The target was a rhodanese domain protein from Alphaproteobacteria, possibly one domain of a longer chain, and the binder was a nanobody of 122 residues.

Target sequence: MPEEAVVAPQVCITVGVTRCAVPGPDGPLDIRRIADPKHRLSPEWAHTSRPAPPAVLQPLVPVPGVVPLGELELIEALQDPYILIVDSRKPEQFARYTIPGAINLPFTDPETALEALGCRRTGDGWDCSGARPVAMFCNGVWCGQSPTLIHKLTAAGFPPGHIYYYRNGLQGWLLQGLSVWTPGEADVFHI

Starting nanobody: QVQLVESGGGLVQPGGSLRLSCAASGFTVRRALMGWYRQAPGKQRELVARFFIGHGAYYADSVKGRFTISGDNAKNTVYLQMNSLKPEDTAVYYCNAEVYRDRYDPRGYEYWGQGTQVTVSS

Predicted starting complex, target first:
């Protein structure tokens, strides 16, 4: 093979950064962008239009006080070993692949999500004074799963200022050639 | 070894201000749910304020607008700025930390300081 490919400039996540190690449940996971600049998004993720319902564009800020994230801000959150990264999609979507290090708190079960995120059930509802910071995502800007969970959590008293919303979701992540992971596996991969 | 050491308590006139400090060791305050509780004589201990540094804070209704929780990552210290103090704020104030070993732990490990007395003279 020609040695030109070996010496070519690397594709970078951002200036001076070609890869990031993030904490995973069984050790560090590496995130990088696909090295081939001619790589294209897979057909599954490349549709520009999707049926409504359920696919409609979601607001940048679903609930006042929620903080929107881009890719670099999500990577920063992934590197923080204490911030929960939540895939709010259905379990079967999560199980195929997700953002490395994410846990699954499906939008269909807000009570389990409240408990996992540091709220405690009371006789009249929920005590969320111990709420943990969380970054939440689903499939993309057209995906209502995360905004639905965000509305349900905040309606129960979860503080909106502890919620970070990665609106671009898995589609936006994949469009940037970023690594994904099947939960329980030792290594990341690209699609 | 986790340790929380409060300071800054004392006697103050109504309407005055105090700043409490909680110096932590054995963990990084940035990565813990840090808080202040208080206990007046004959009363149950109550939450005053809690936060993760850099995120929104919770305040009890009785102190909202008067008290501010903050942190200094470089000094590994959390503060409670108490303004417009009232006699009913008289209590022992305790620093509390819920320390997470990593994001996958379902809850943090809880630690308490020894407390510092705040007395607002009437």
């Amino acid at each position: 093979m020609p040695e030109e490919a070996v010496v070519a400039p690397q594709v970078c996540i951002t200036v001076g950064v070609t890869r990031c190690a993030v904490p995973g449940p069984d050790g560090p996971l590496d995130i990088r962008r696909i090295a081939d600049p001619k790589h294209r998004l897979s057909p599954e993720w490349a549709h520009t239009s999707r049926p409504a319902p359920p696919a409609v564009l979601q607001p940048l800020v679903p609930v006042p006080g929620v903080v929107p994230l881009g890719e670099l801000e999500l990577i920063e959150a992934l590197q923080d070993p204490y911030i929960l990264i939540v895939d709010s999609r259905k379990p079967e979507q999560f199980a195929r692949y997700t953002i490395p290090g994410a846990i699954n708190l499906p939008f269909t079960d807000p009570e389990t999500a409240l408990e996992a995120l540091g709220c405690r059930r009371t006789g009249d509802g929920w005590d969320c004074s111990g709420a943990r910071p969380v970054a939440m995502f689903c499939n993309g800007v057209w995906c209502g799963q995360s905004p639905t969970l965000i509305h349900k959590l905040t309606a129960a008293g979860f503080p909106p200022g502890h919620i970070y919303y990665y609106r671009n979701g898995l589609q936006g992540w994949l469009l940037q050639g970023l690594s994904v992971w099947t939960p329980g596996e030792a290594d990341v991969f690209h699609i | 070894q986790v340790q929380l050491v409060e300071s800054g308590g004392g006697l103050v006139q109504p309407g005055g201000s105090l700043r409490l400090s909680c110096a932590a060791s054995g963990f990084t305050v940035r990565r813990a749910l840090m808080g202040w509780y208080r206990q007046a004589p004959g009363k149950q201990r109550e939450l005053v304020a809690r936060f993760f540094i850099g995120h929104g804070a919770y305040y009890a209704d009785s102190v909202k607008g008067r008290f501010t929780i903050s942190g200094d990552n470089a000094k590994n210290t959390v503060y409670l700025q108490m303004n417009s103090l009232k006699p009913e704020d008289t209590a022992v104030y305790y620093c509390n930390a819920e320390v997470y070993r990593d994001r996958y732990d379902p809850r943090g490990y809880e630690y308490w300081g020894q407390g510092t007395q705040v007395t607002v003279s009437s």

The site was built largely from target loops, including Gly24 and Pro25, Asp80 to Ile83, Gly101 and Ala102, and Ser129 to Pro133. Around them lay helix residues such as Leu78 and His162 and strand residues such as Ile103 and Tyr164. Numbering runs sequentially along each chain, with no antibody scheme applied.

Every structure and binding outcome here was predicted from a modeled interface, and none was measured. Each design was made from the baseline, meaning the best design so far, and compared with it.

The first design combined L33V and R103T and was predicted to bind far more weakly. In the starting nanobody, Leu33 of CDR1 rested against the target's Gly130. Arg103 of CDR3 hydrogen bonded to the backbone of target residues Leu78, Asp80 and Ile83 and lay against Pro81 and Tyr82. Arginine can reach several backbone carbonyls at once, which the short threonine cannot. That may explain the loss, but the variant could not be placed reliably on the target, and the two substitutions could not be separated.

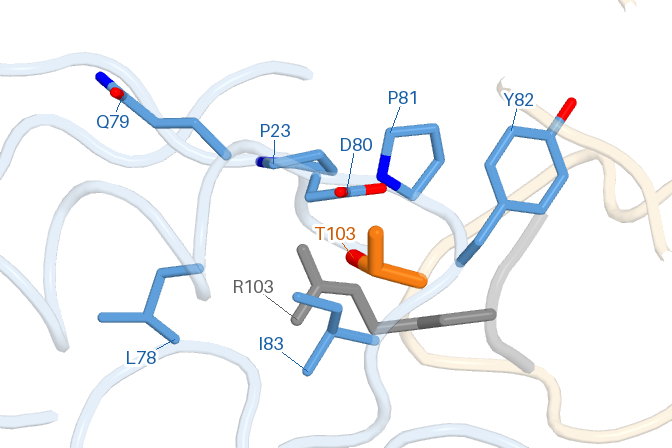
R103T beside the target's Leu78, Asp80, Pro81 and Ile83, with the old side chain in gray, the new one in orange and target residues in blue. Each close-up shows one of several predicted models, with close polar atoms joined by dashes; the text goes by what most predictions agree on, which may be fewer bonds.

Next came R103N with P106F, a large predicted loss that also left the binding position uncertain. Asparagine can donate hydrogen bonds but lacks the length and charge with which Arg103 met the target backbone. The nanobody's Pro106 had only grazed the target's Arg132, though replacing it with a bulky, less constrained residue could have reshaped CDR3.

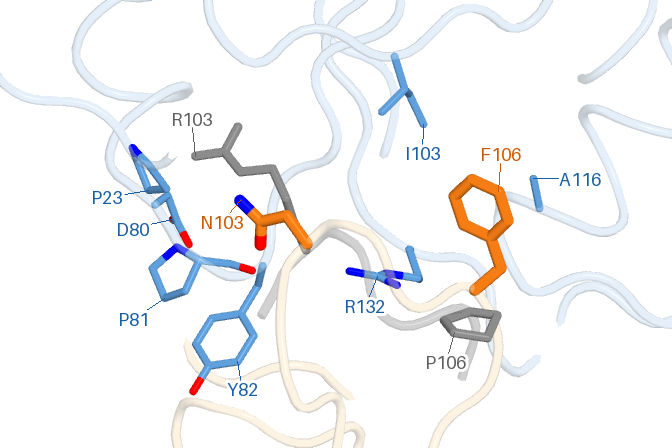
R103N and P106F with the target's Asp80, Pro81, Tyr82 and Arg132.

F52W together with Y104W was predicted to improve binding. In CDR2, Trp52 kept the phenylalanine's contact with the target's Arg132 and Pro133 and added hydrogen bonds to the backbone of Gly130 and Ala131. In CDR3, Tyr104 had covered the target's Gly24, Pro25 and Ile103 and hydrogen bonded to the backbone of its Gly101. Trp104 did the same while spreading onto Pro23 and lying against Gly101. Broad rings suit such surfaces, since glycine leaves the backbone exposed and proline offers a nonpolar face.

Nearby, the nanobody's His55 gained contact with the target's His162. Arg103 reached the backbone of target Ala77 but left Tyr82, and backbone hydrogen bonds from CDR3 to the target's Arg132 disappeared. Neither tryptophan could be credited alone, and both entered the baseline.

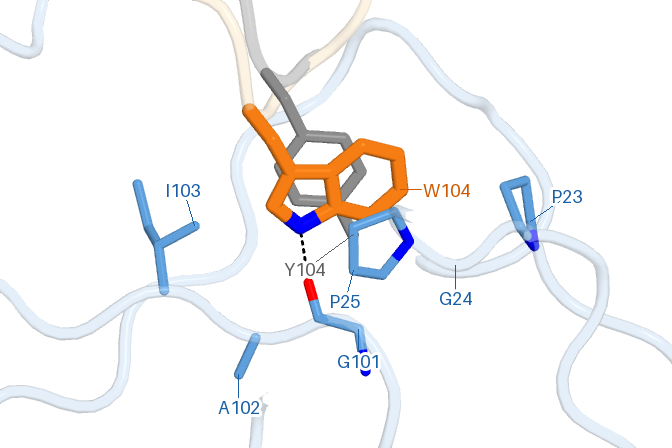
Y104W with the target's Pro23, Gly24, Pro25, Gly101 and Ile103.

L33V paired with Y100H was computed to be strongly unfavorable, with no dependable model of the complex. Valine shortened the side chain that had reached the target's Gly130, and histidine put a smaller, more polar ring where the nanobody's Tyr100 had leaned on the target's Arg132. Either could have loosened the hold on that target loop.

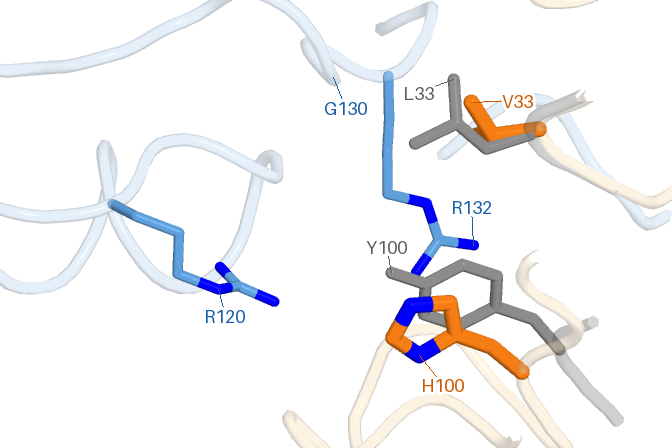
Y100H and L33V, laid onto the earlier design's pose, with the target's Arg120, Gly130 and Arg132.

A design with R31Y and D102Y was predicted to impair binding severely. The nanobody's Arg31 had rested against the target's Tyr82, while its Asp102 only brushed Pro81. Two bulky rings may have crowded this edge of the site, or the aspartate may have been needed within CDR3, but the variant's placement was too uncertain to tell.

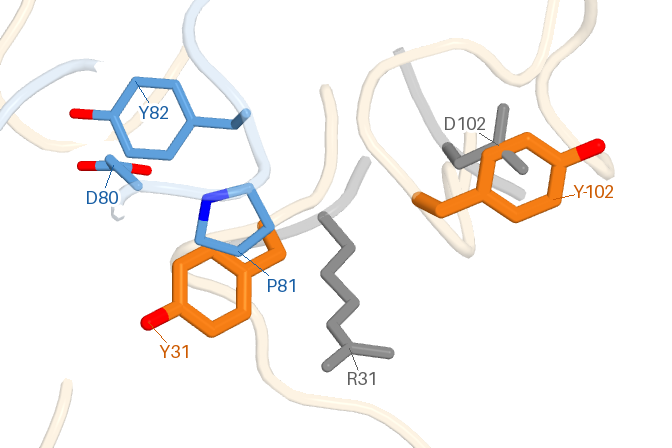
R31Y and D102Y near the target's Asp80, Pro81 and Tyr82.

D102N alone was also a large predicted loss. Asn102 made no lasting contact with the target, and hydrogen bonds vanished elsewhere, from Trp52 to the target's Gly130 and from Arg103 to its Ala77. The aspartate's faint touch on Pro81 hardly explained so large an effect. Because asparagine keeps the shape and drops the charge, one plausible reading is that the charge helped organize the arginine-rich CDR3.

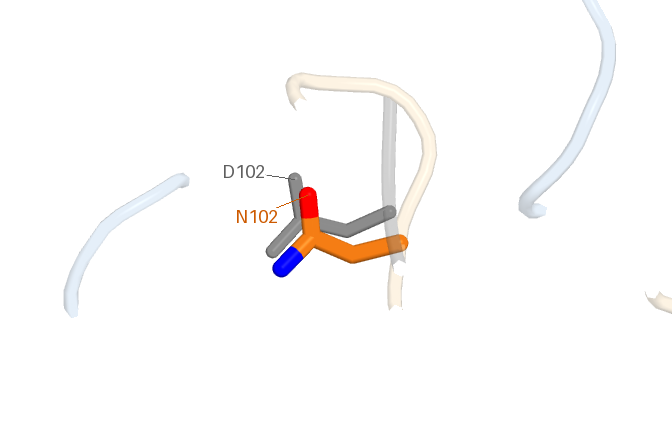
D102N, with no target residue close enough to be drawn.

H55G with V99K was predicted to be very harmful and gave no trustworthy binding position. The nanobody's His55 had fitted against the target's Pro133, His162 and Tyr164, hydrogen bonding to the tyrosine, and glycine removed that side chain entirely. Val99 had no regular target contact, though a lysine there could have disturbed CDR3 itself.

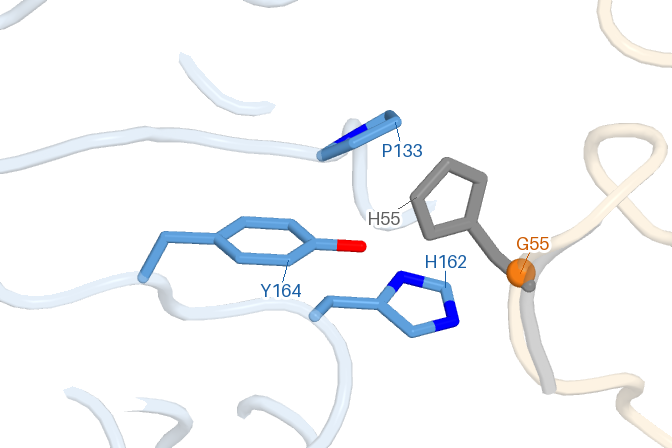
H55G, laid onto the earlier design's pose, with the target's Pro133, His162 and Tyr164.

The combination of R50A and H55Y was predicted to bind much more weakly, again without a settled placement. Alanine could not reproduce the hydrogen bond and close contact between the nanobody's Arg50 and the target's Ser129. Tyrosine kept a ring at position 55, but a longer one whose polar group may have missed the target's Tyr164. Either substitution could have been responsible.

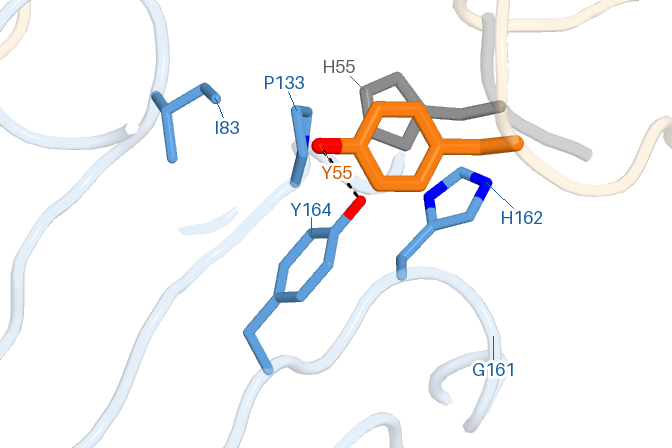
H55Y with the target's Ile83, Pro133, His162 and Tyr164.

Y58F and Y100F, each removing only a hydroxyl, were together computed to be highly unfavorable. The rings stayed engaged: Phe58 kept the target's Ser129 and added Cys128, while Phe100 kept Arg132 and added Tyr82. CDR3 also regained its backbone hydrogen bonds to the target's Arg132. However, Trp52 lost its hydrogen bond to target Gly130, and Trp104 lost its bond to target Gly101. The hydroxyls may have helped position the loops, though the contacts did not clearly account for the size of the loss.

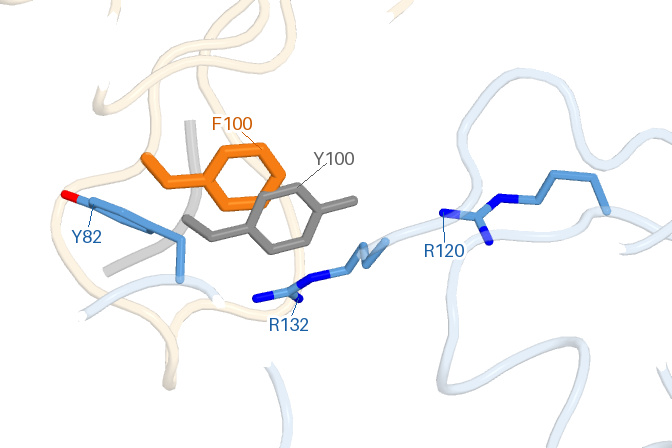
Y100F with the target's Tyr82, Arg120 and Arg132.

Y100H by itself was predicted to impair binding sharply. Where tyrosine had sat against the target's Arg132, histidine only skimmed that residue and Tyr82. A new hydrogen bond from the nanobody's Arg103 to the backbone of target Pro81 did not compensate. Tyrosine's electron-rich ring is a good partner for arginine, and the smaller histidine probably filled that role poorly. This substitution could therefore have been enough to explain the earlier loss with L33V.

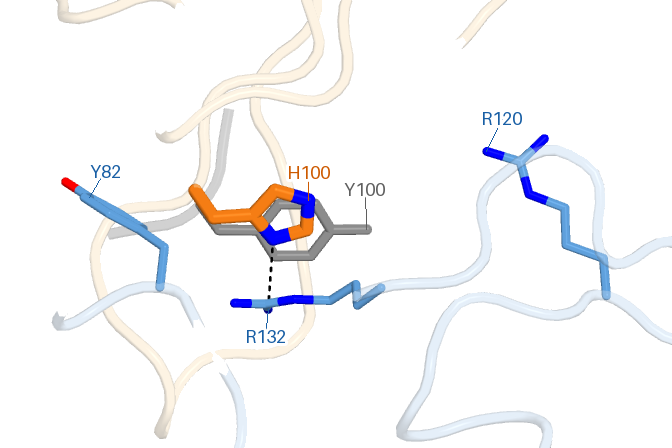
Y100H with the target's Tyr82, Arg120 and Arg132.

E110Q was predicted to be helpful and was carried into the baseline. Neither glutamate nor glutamine at this CDR3 position held a contact with the target, so the interface offered no direct explanation. Removing a negative charge may have altered the loop's preferred shape or the overall electrostatics.

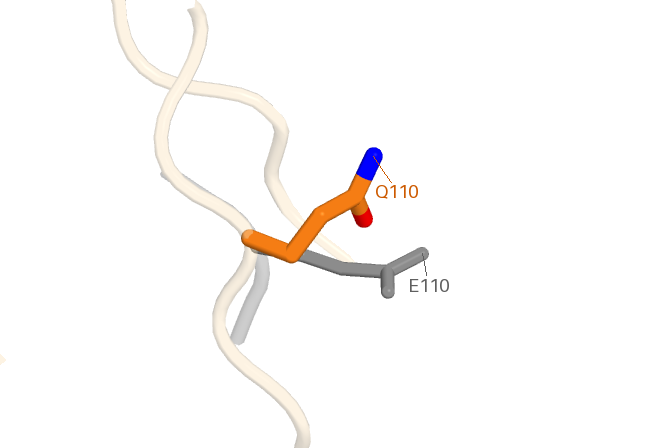
E110Q, with no target residue near enough to appear.

R31A with W104F was predicted to be harmless, performing about as well as the baseline without replacing it. Ala31 still touched the target's Tyr82, suggesting that the long arginine was dispensable. Phe104 covered the same target patch as tryptophan, from Pro23, Gly24 and Pro25 to Gly101 and Ile103. It gave up the hydrogen bond to Gly101, while the nanobody's Arg103 gained one to the backbone of target Pro23. Aromatic coverage seemed to matter more here than that particular bond, although the two substitutions could have offset each other.

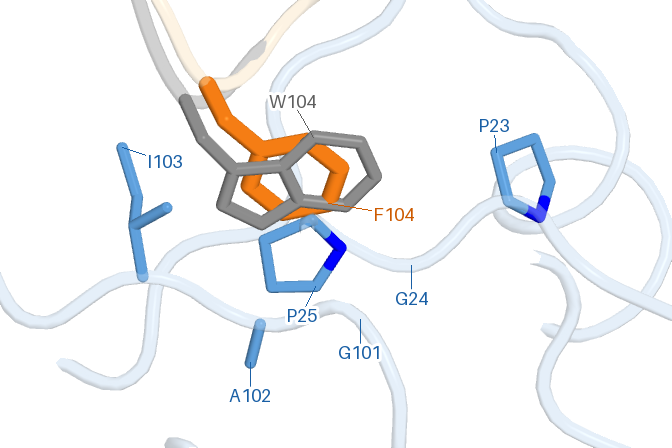
W104F with the target's Pro23, Gly24, Pro25, Gly101 and Ile103.

R30G plus Y100D brought a large predicted loss, and the complex could not be modeled with confidence. Glycine removed the side chain that formed a salt bridge from CDR1 to the target's Asp80. Aspartate offered a charge opposite to the target's Arg132, but none of the ring surface that Tyr100 had laid against it.

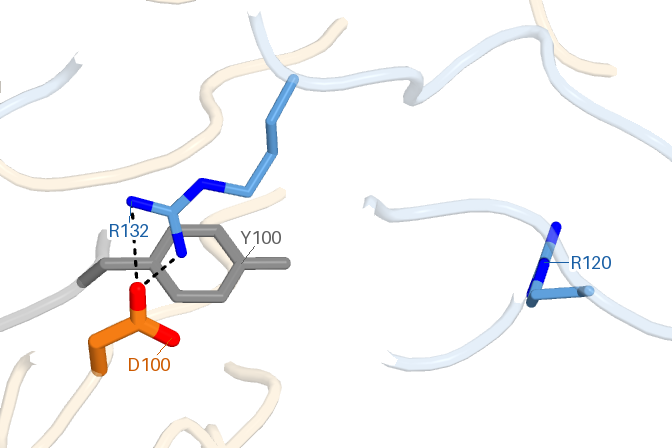
Y100D with the target's Arg120 and Arg132.

R31K and R103G together were predicted to weaken binding greatly, leaving no reliable placement. Lysine was a mild change beside the target's Tyr82, where alanine had appeared tolerable. Glycine was the likelier cause, since it erased the side chain of Arg103, which had hydrogen bonded to the target backbone at Ala77, Leu78, Asp80 and Ile83.

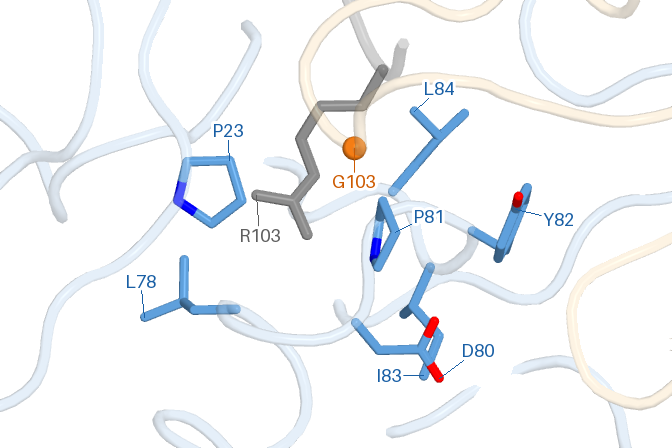
R103G with the target's Leu78, Asp80, Pro81 and Ile83.

A design carrying R30K and W104K was computed to be very unfavorable, and its position on the target was unresolved. Lys30 kept the positive charge that had paired with the target's Asp80. Lys104 was the more drastic change, putting a flexible, charged chain where a flat ring had covered the target's Pro23, Pro25 and Ile103. That mismatch plausibly contributed, though it was not tested alone.

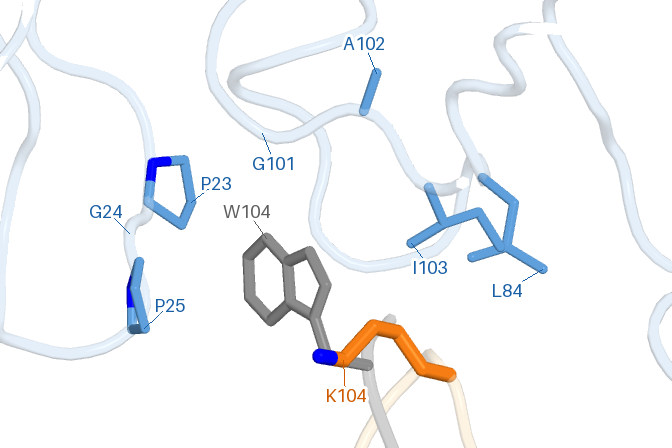
W104K with the target's Pro23, Gly24, Pro25 and Ile103.

R50P with Y100L was predicted to be strongly harmful, again with no convincing complex. Proline removed the nanobody's hydrogen bond to the target's Ser129 and may have distorted the strand leading into CDR2. Leucine kept nonpolar bulk at position 100 but offered the target's Arg132 no aromatic face.

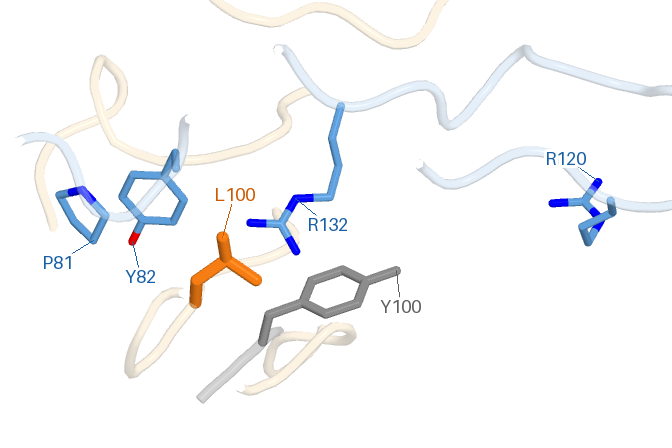
Y100L with the target's Pro81, Tyr82, Arg120 and Arg132.

W52Y together with R101K was predicted to bind more tightly and became the baseline. Tyr52 gave up tryptophan's hydrogen bonds to the target backbone at Gly130 and Ala131, but settled against Ala131 as well as Arg132 and Pro133. The nanobody's Lys101 lightly touched the target's Tyr82, where arginine had made no persistent contact. A salt bridge from the nanobody's Glu98 to the target's Arg120 was also lost. Fewer polar contacts thus accompanied a predicted gain, perhaps through a closer fit of the ring, although neither substitution was isolated.

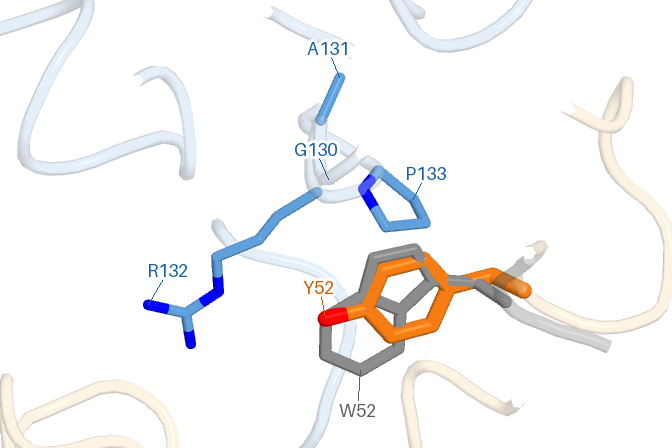
W52Y with the target's Gly130, Ala131, Arg132 and Pro133.

Y100D on its own was a large predicted loss, with no credible placement on the target. It showed that removing Tyr100 in favor of aspartate was damaging even with the nanobody's Arg30 intact. An opposite charge was apparently no replacement for the tyrosine lying against the target's Arg132.

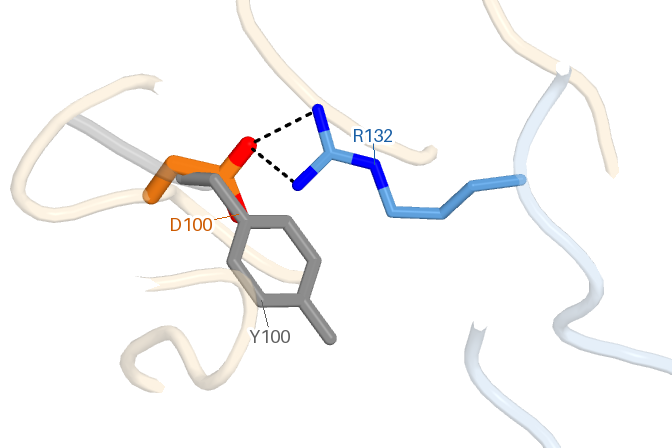
Y100D beside the target's Arg132.

The best design overall was the one made with W52Y and R101K. It differed from the start by F52Y, R101K, Y104W and E110Q, had a confidently modeled interface, and was predicted to bind far more tightly than the starting nanobody.

Its sequence: QVQLVESGGGLVQPGGSLRLSCAASGFTVRRALMGWYRQAPGKQRELVARFYIGHGAYYADSVKGRFTISGDNAKNTVYLQMNSLKPEDTAVYYCNAEVYKDRWDPRGYQYWGQGTQVTVSS

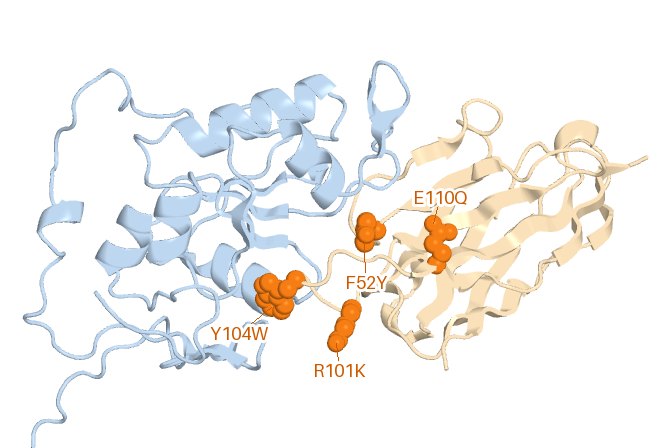
The whole final complex, with the target in pale blue, the binder in pale orange and side chains that differ from the start as orange spheres.

For this target, the predictions favored aromatic side chains against its loops, along with a long hydrogen-bond donor reaching its backbone. On the nanobody, that meant tyrosine at 52 against the target's Ala131 to Pro133, tryptophan or possibly phenylalanine at 104 over the patch around Pro25, and arginine at 103 for the backbone between Ala77 and Ile83. Position 100, beside the target's Arg132, favored tyrosine specifically, as every design that replaced it fared much worse. Away from the main contacts, the predictions favored aspartate at 102 and glutamine at 110.

The best design also kept Arg30 facing the target's Asp80, Leu33 at Gly130, Arg50 and Tyr58 at Ser129, and His55 at Tyr164, although these were only ever changed in pairs. Position 31 appeared to accept a small residue. The predictions argued against shortening Arg103, putting lysine at 104, neutralizing Asp102, or trading Tyr100 for a smaller ring or a negative charge.